Substitutions in a nanobody directed at a Bacillaceae DUF2479 domain

The binder covers a surface of β-strands and adjoining loops on the target, a DUF2479 domain-containing protein from Bacillaceae. The sequence shown may be one domain of that protein.

Target sequence: MSEIKAGDNGTVLELLIRDKGAIVPLNGAIVDAVIKNGARRFVKQAVRIVDPANGICETLLTREDLANSGRYQIQGVVKYPSDGDKDFASDVVYFQVGYRI

Starting nanobody (VHH): EVQLVESGGGLVQPGGSLRLSCAASGVTSSTNAMGWFRQAPGKGREFVATHYLFYGSGRTNYADSVKGRFTISRDNAGNSVYLQMNSLRAEDTAVYYCLFAEYNPRPGEGSKYYWGQGTQVTVSS

Folding the sequences together gives this model.
């Protein structure tokens, strides 16, 4: 994920969902991506599942999402509706957002 | 608030076909998920198929038990989801529920789920 800059619009972020290092199968899952940049926290709801067997999903980041440079944290909240409303949080991963002049 | 209206259930012989429909009203999100789950008597609710909408583009996922027999699709407006069920078997007998996962209006919260009332599918000779 090099080359993301603050203020970029329409960046597609691909996620590999892991829990304790193991790939999380996403068959029948709903995944929300929780993103944190400093004190700022926001959620990309119902991200698109791309390859469920391999834990791959994607979300689109807007200019507002990427308003600041710096280090961003991202974590998947995985729900399986067939298991009631039970959920769990994935491992946290990081990406950098550079400056725009 | 999202409202879901399901239709298309019924009685069909093994090897037959049915098409389920679920219309959602109140949808405004460019990203959401719609899908079908089913519940047979005495069992828990099980995943059947999901369609994930991502800015006019979609991807589909199926339970292994229905792959090649069932097809999920979404209309052009993205407000309705369909389940084409071919080569039906007795074990497909269940109440089929439409699910919609949408944007939660409270900032920072995860998506909300909405369930339809269910439509009965019975596969019997």
């Amino acid at each position: 994920m090099s080359e993301i800059k603050a203020g970029d619009n329409g960046t597609v972020l691909e996620l590999l969902i892991r829990d304790k290092g193991a790939i999380v199968p996403l068959n029948g899952a709903i995944v929300d991506a929780v993103i944190k940049n400093g004190a700022r926290r926001f959620v990309k709801q119902a991200v698109r599942i791309v390859d469920p067997a391999n834990g791959i999903c994607e979300t689109l980041l807007t200019r507002e999402d990427l308003a600041n440079s710096g280090r961003y944290q991202i974590q998947g909240v995985v729900k399986y509706p067939s298991d009631g409303d039970k959920d769990f949080a994935s491992d946290v991963v990081y990406f950098q957002v550079g400056y725009r002049i | 608030e999202v409202q879901l209206v399901e239709s298309g259930g019924g009685l069909v012989q093994p090897g037959g076909s049915l098409r389920l429909s679920c219309a959602a009203s109140g949808v405004t999100s460019s990203t959401n998920a719609m899908g079908w789950f089913r519940q047979a008597p005495g069992k828990g609710r099980e995943f059947v198929a999901t369609h994930y909408l991502f800015y006019g583009s979609g991807r589909t996922n199926y339970a292994d038990s229905v792959k090649g027999r069932f097809t999920i699709s979404r209309d052009n407006a993205g407000n309705s989801v369909y389940l084409q069920m071919n080569s039906l078997r007795a074990e497909d007998t269940a109440v089929y529920y439409c699910l919609f996962a949408e944007y939660n209006p409270r900032p920072g919260e995860g998506s909300k789920y909405y369930w339809g009332q269910g439509t009965q599918v019975t596969v019997s000779s």

The covered strands carry target Ile30, Asp32, Arg48, Leu60 and Lys79, and the loops carry Gly28, Gln45 and Pro81. Numbering is sequential along each chain and follows no antibody scheme. All structures and binding outcomes are computed predictions, not measurements. Each mutant is made from, and compared with, the incumbent, the best design so far. Substitutions are always in the binder.

Mutant 1. Glycine 110 to serine alters a CDR3 residue whose backbone hydrogen-bonds to target Gln45. The model output is greatly impaired binding, and the mutant cannot be placed reliably on the target. Serine could form the same backbone bond, so the contacts do not explain the loss. Its side chain may disturb this particular arrangement of the loop.

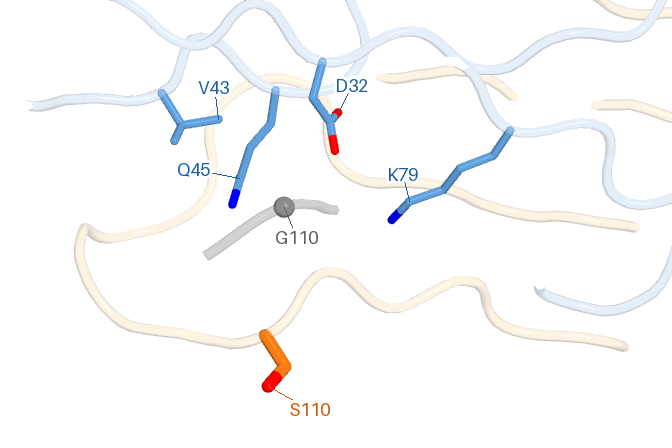
Glycine 110 to serine, overlaid on the earlier design's pose near target Asp32, Gln45 and Lys79, with the old residue gray, the new orange and target residues blue. The close-ups each come from a single predicted structure, whose polar contacts are dashed; the text goes by what most predictions agree on, which may be fewer bonds.

Mutant 2. Tyrosine 55 to glycine and arginine 59 to serine in CDR2 accompany leucine 99 to serine in CDR3. Tyr55 rests on target Leu60, Arg59 on target Arg48 and Val50, and Leu99 on target Pro81. With these applied, binding is presumably much reduced. No dependable pose emerges. Shrinking all three side chains probably removes too much packing surface, though their separate effects are unknown.

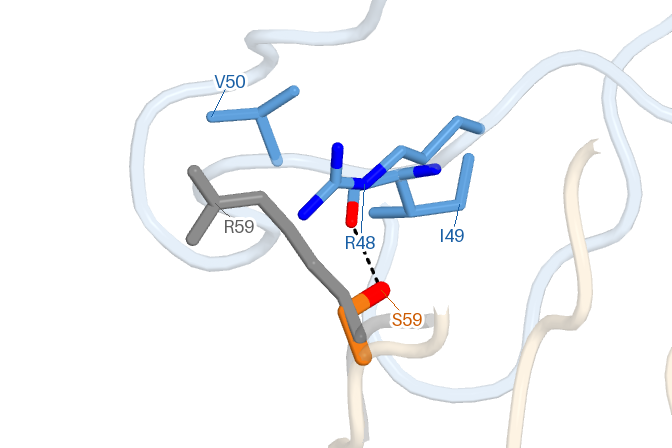
Arginine 59 to serine, with target Arg48, Ile49 and Val50.

Mutant 3. Arginine 59 to valine replaces a side chain that lies against target Arg48 and Val50, placing one positive charge near another. Carrying it, the binder probably binds about as well as the incumbent and is not retained. Val59 touches the same residues, so removing the like charge appears insufficient for a gain.

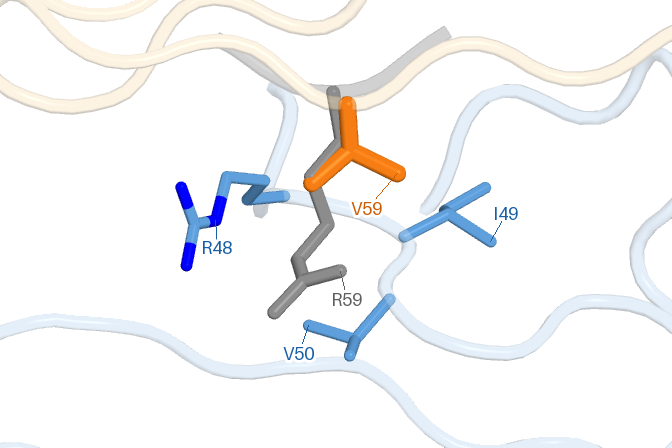
Arginine 59 to valine, with target Arg48, Ile49 and Val50.

Mutant 4. Tyrosine 55 to arginine is combined with tyrosine 103 to threonine and tyrosine 113 to asparagine, both in CDR3. The rings contact target Leu60, Gln45 and Pro81, respectively. The predicted consequence is severely weakened binding, with no trustworthy model of the complex. Trading broad aromatic surfaces for polar groups is a plausible cause, but no single substitution can be blamed.

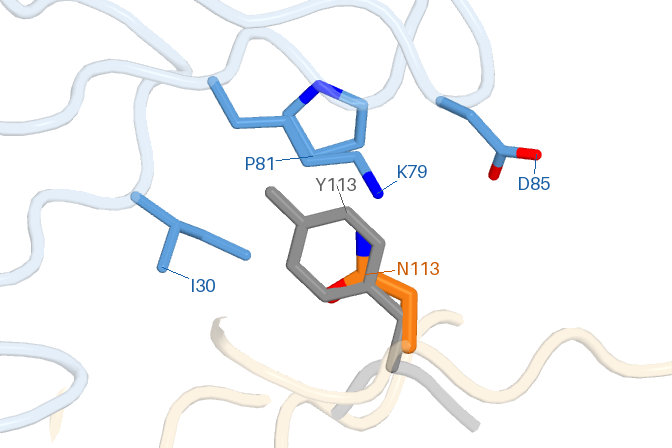
Tyrosine 113 to asparagine, with target Ile30, Lys79, Pro81 and Asp85.

Mutant 5. Asparagine 104 to arginine changes a CDR3 residue bonded through its backbone to target Gln45. It yields a binder expected to grip the target about as firmly as the incumbent, which stays. Arg104 keeps that hydrogen bond and adds nothing, suggesting that the main chain does the work here.

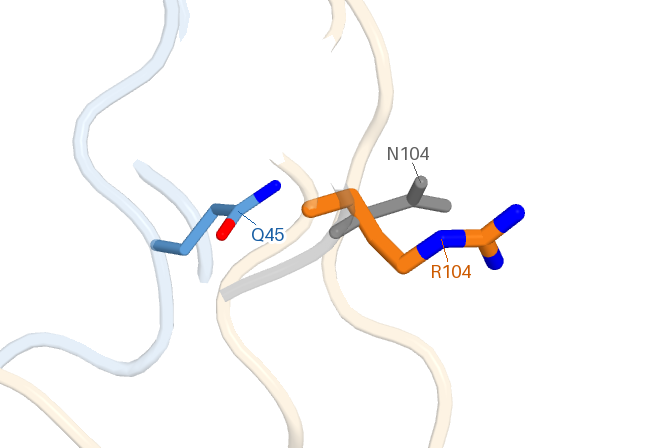
Asparagine 104 to arginine, with target Gln45.

Mutant 6. Arginine 59 to phenylalanine again replaces the charged residue beside target Arg48 and Val50. The model output is improved binding, and this mutant becomes the incumbent. Phe59 lies against target Arg48, while binder Tyr52 and Phe54 newly reach target Val47 and Glu58. Some contacts lapse, including the hydrogen bond from binder Ser57 to target Arg48. Since valine also removes the charge without benefit, the ring itself probably helps, as aromatic faces pair well with arginine.

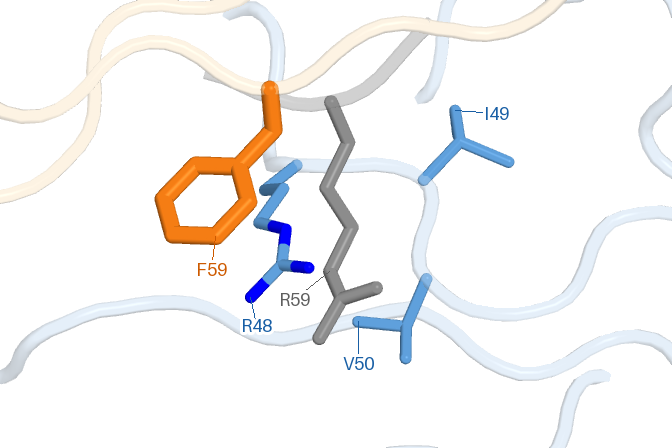
Arginine 59 to phenylalanine, with target Arg48, Ile49 and Val50.

Mutant 7. Tyrosine 55 to glycine and phenylalanine 59 to arginine accompany glutamate 109 to alanine in CDR3. The rings touch target Leu60 and Arg48, respectively, and the Glu109 backbone bonds to target Gln45. With these applied, binding is presumably sharply reduced. Ala109 keeps the backbone bond, but Gly55 makes no lasting contact and Arg59 restores the like-charge pairing. Reversing the Phe59 gain likely explains part of the loss, and removing Tyr55 may add to it.

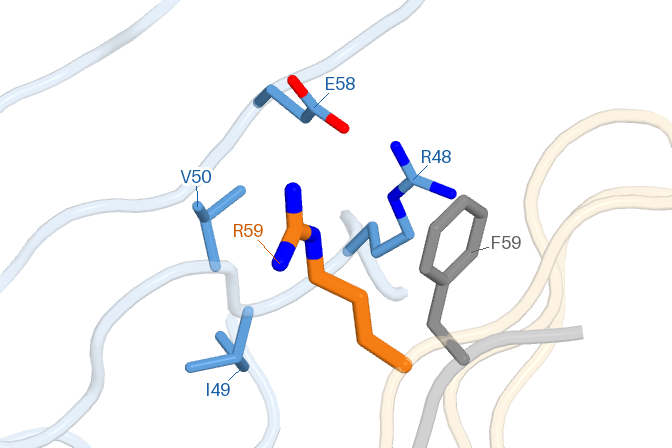
Phenylalanine 59 to arginine, with target Arg48, Ile49, Val50 and Glu58.

Mutant 8. Tyrosine 52 to histidine alters a CDR2 residue that hydrogen-bonds to the backbone of target Ala29 and contacts target Val47, Arg48 and Ile49. Carrying it, the binder is probably little different in strength from the incumbent, which is kept. His52 holds only the Val47 and Arg48 contacts, so a smaller ring seems adequate and the hydrogen bond dispensable.

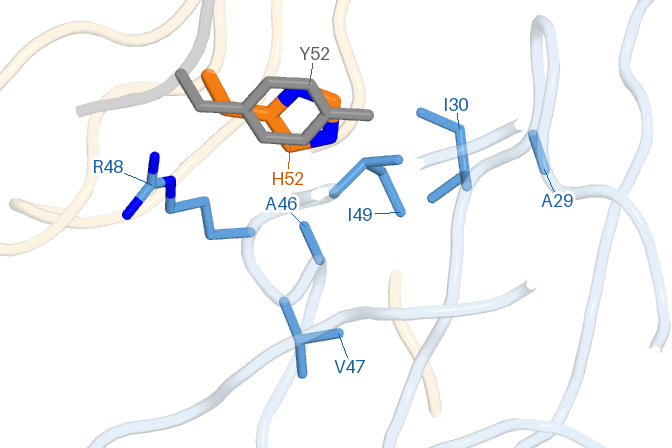
Tyrosine 52 to histidine, with target Ala29, Val47, Arg48 and Ile49.

Mutant 9. Asparagine 32 to glutamine in CDR1 joins threonine 50 to phenylalanine in CDR2 and serine 111 to arginine in CDR3. Asn32 and Thr50 make no persistent target contact, whereas Ser111 hydrogen-bonds to target Asp32 and Lys79 and touches target Gln45. The predicted consequence is strengthened binding, and all three substitutions enter the incumbent. Gln32 stays clear of the target, but Phe50 covers target Gly28 and Ile30. Arg111 forms a salt bridge with target Asp32, lies against target Ile30 and Gln45, and bonds to the Gln45 backbone. Added nonpolar packing or the charge pair could account for the gain; this mutant does not separate the substitutions.

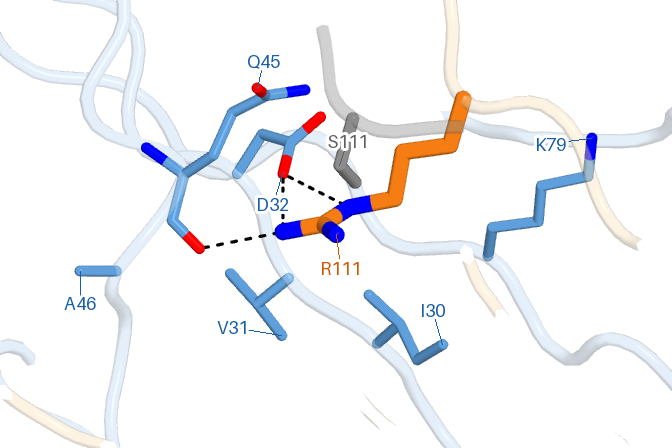
Serine 111 to arginine, with target Ile30, Asp32, Gln45 and Lys79.

Mutant 10. Phenylalanine 54 to valine in CDR2 accompanies glutamate 109 to leucine and lysine 112 to glutamine in CDR3. Phe54 spans target Ala46, Val47, Arg48, Glu58 and Thr59, while the other two now make no regular contact. The set yields a binder expected to grip less firmly than the incumbent. Val54 only grazes target Ala46, Leu109 and Gln112 remain unengaged, and binder Arg111 loses target Gln45. The missing ring is the likeliest cause, although an indirect effect through CDR3 remains possible.

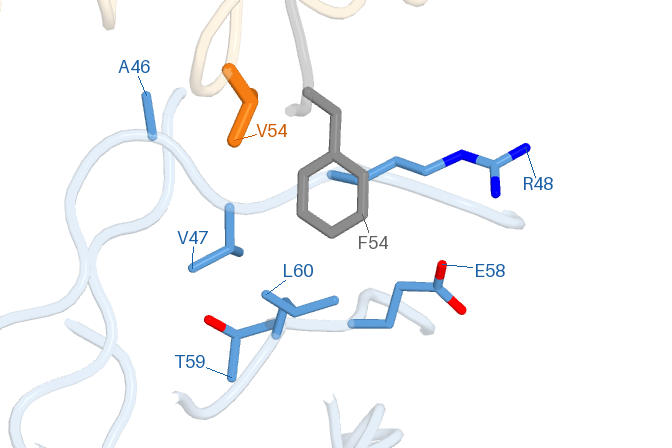
Phenylalanine 54 to valine, with target Ala46, Val47, Arg48, Glu58 and Thr59.

Mutant 11. Arginine 111 to serine reverts the residue that pairs with target Asp32 and contacts target Ile30 and Gln45. The model output is essentially unaltered binding, and Arg111 stays. Ser111 hydrogen-bonds to target Asp32, Gln45 and Lys79, apparently making up for the salt bridge, and binder Gln32 now touches target Ala46. The gain in mutant 9 therefore probably comes from Phe50 or Gln32, with the contacts there favoring Phe50.

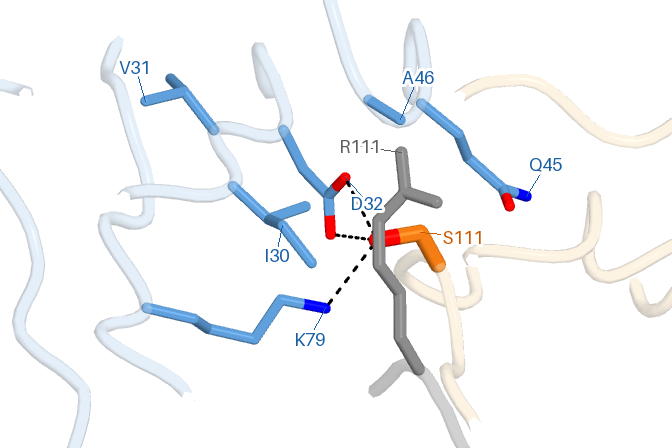
Arginine 111 to serine, with target Ile30, Asp32, Gln45 and Lys79.

Mutant 12. Alanine 33 to threonine enlarges a CDR1 residue that has no stable target contact. With it applied, binding is presumably enhanced, and the mutant becomes the incumbent. Thr33 reaches target Ile30, and binder Phe50 extends to target Pro81. The branched side chain may fill spare room beside Ile30 and help seat the phenylalanine.

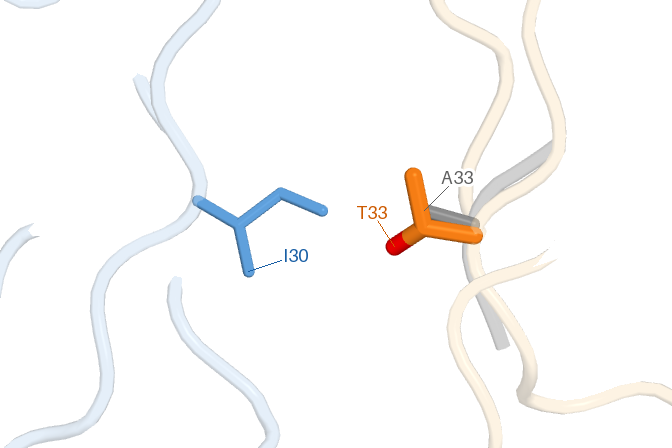
Alanine 33 to threonine, with target Ile30.

Mutant 13. Alanine 101 to proline changes a CDR3 residue that only brushes target Ile30. Carrying it, the binder probably binds much like the incumbent and is set aside. Pro101 settles against target Ile30, but binder Thr33 loses that residue and binder Phe50 loses target Pro81. The new packing seems merely to replace the old.

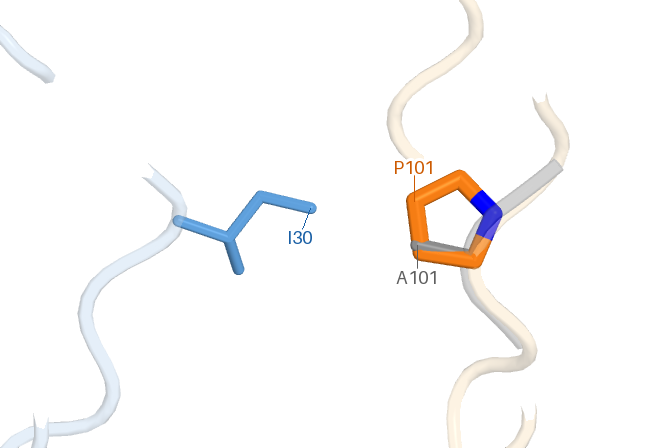
Alanine 101 to proline, with target Ile30.

Mutant 14. Tyrosine 113 to isoleucine replaces a ring that now rests on target Ile30 and Lys79. The predicted consequence is roughly preserved binding, leaving the incumbent in place. Ile113 keeps the Lys79 contact. Both it and binder Thr33 are out of touch with target Ile30, while framework Phe47 of the binder regains target Asn27. An uncharged side chain against the lysine's hydrocarbon stem apparently suffices.

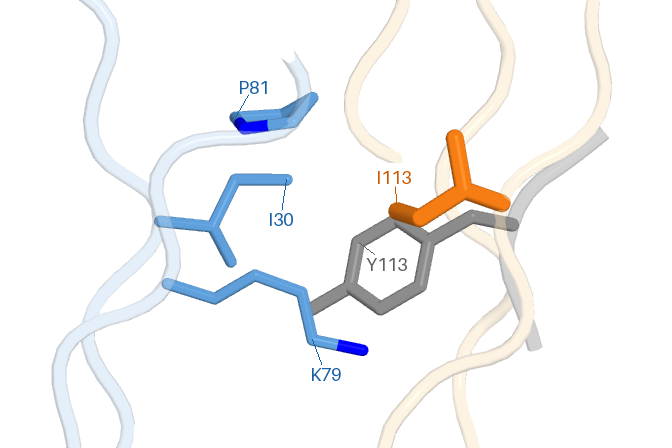
Tyrosine 113 to isoleucine, with target Ile30, Lys79 and Pro81.

Mutant 15. Tyrosine 113 to arginine replaces the same ring on target Ile30 and Lys79. It yields a binder expected to grip less firmly than the incumbent. Arg113 gains a salt bridge with target Asp85 and a hydrogen bond to the backbone of target Gly84, but sits against positively charged target Lys79. Isoleucine also gives up Ile30 without penalty, so repulsion more likely explains the loss, outweighing the new polar bonds.

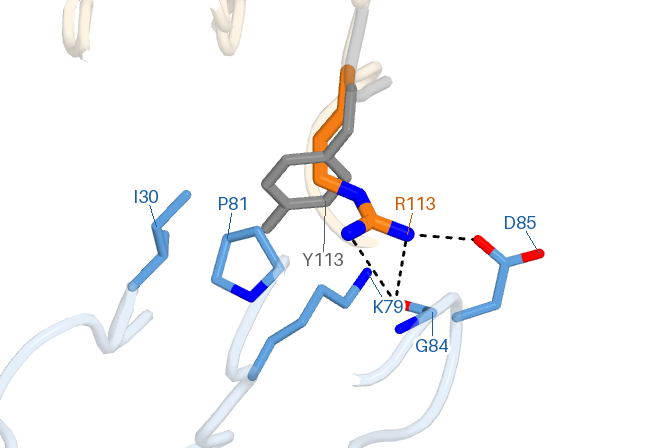
Tyrosine 113 to arginine, with target Ile30, Lys79, Gly84 and Asp85.

Mutant 16. Glycine 110 to alanine adds a methyl group at a position that no longer engages the target. The model output is practically unaltered binding, and Gly110 stays. Ala110 makes no consistent contact either. The contrast with mutant 1 may reflect the different side chain or the loop's changed position.

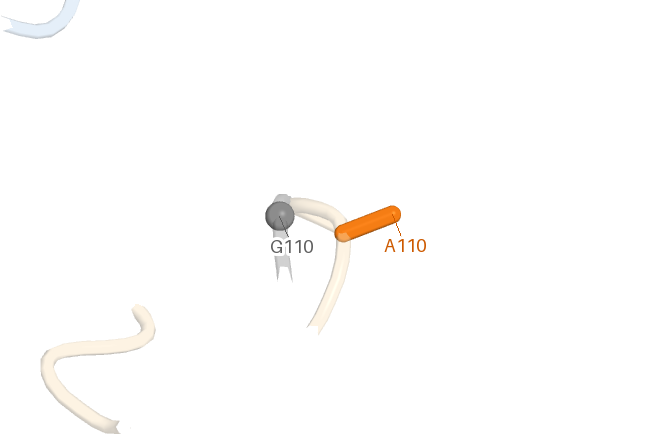
Glycine 110 to alanine, with no target residue near enough to be drawn.

The best design overall is mutant 12, carrying Gln32, Thr33, Phe50, Phe59 and Arg111. It is predicted to bind far better than the starting nanobody, and its modeled interface is of moderate confidence.

Final sequence: EVQLVESGGGLVQPGGSLRLSCAASGVTSSTQTMGWFRQAPGKGREFVAFHYLFYGSGFTNYADSVKGRFTISRDNAGNSVYLQMNSLRAEDTAVYYCLFAEYNPRPGEGRKYYWGQGTQVTVSS

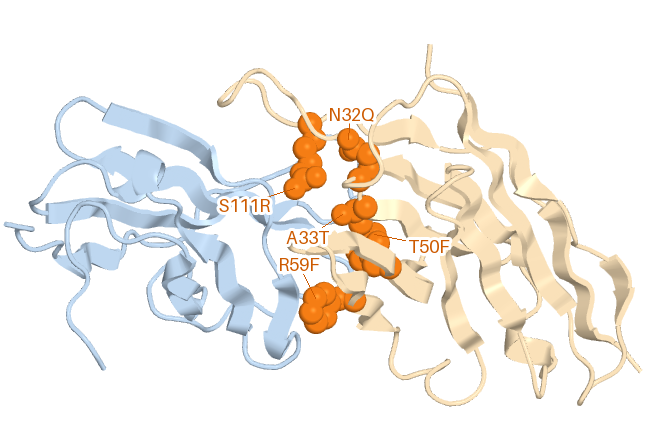
The whole final complex, with the target pale blue, the binder pale orange and side chains that differ from the start as orange spheres.

The predictions favor aromatic packing from CDR2: Phe59 against target Arg48, Phe54 along target Ala46 to Arg48, and probably Phe50 over target Gly28, Ile30 and Pro81. They also favor threonine over alanine at binder position 33, beside target Ile30. Tyr55, on target Leu60, seems worth keeping, since every mutant lacking it fares far worse, though always with other substitutions. Binder Phe37, Leu99 and Trp115 enclose target Pro81, and Tyr103 touches target Gln45, but none is tested alone.

The models allow more freedom elsewhere in the binder: tyrosine or histidine at 52, asparagine or arginine at 104, serine or arginine at 111 facing target Asp32, and tyrosine or isoleucine at 113. They disfavor serine at 110 in the starting loop, combined substitutions that strip large side chains from the interface, and arginine placed against target Arg48 or Lys79, even where it gains a salt bridge nearby.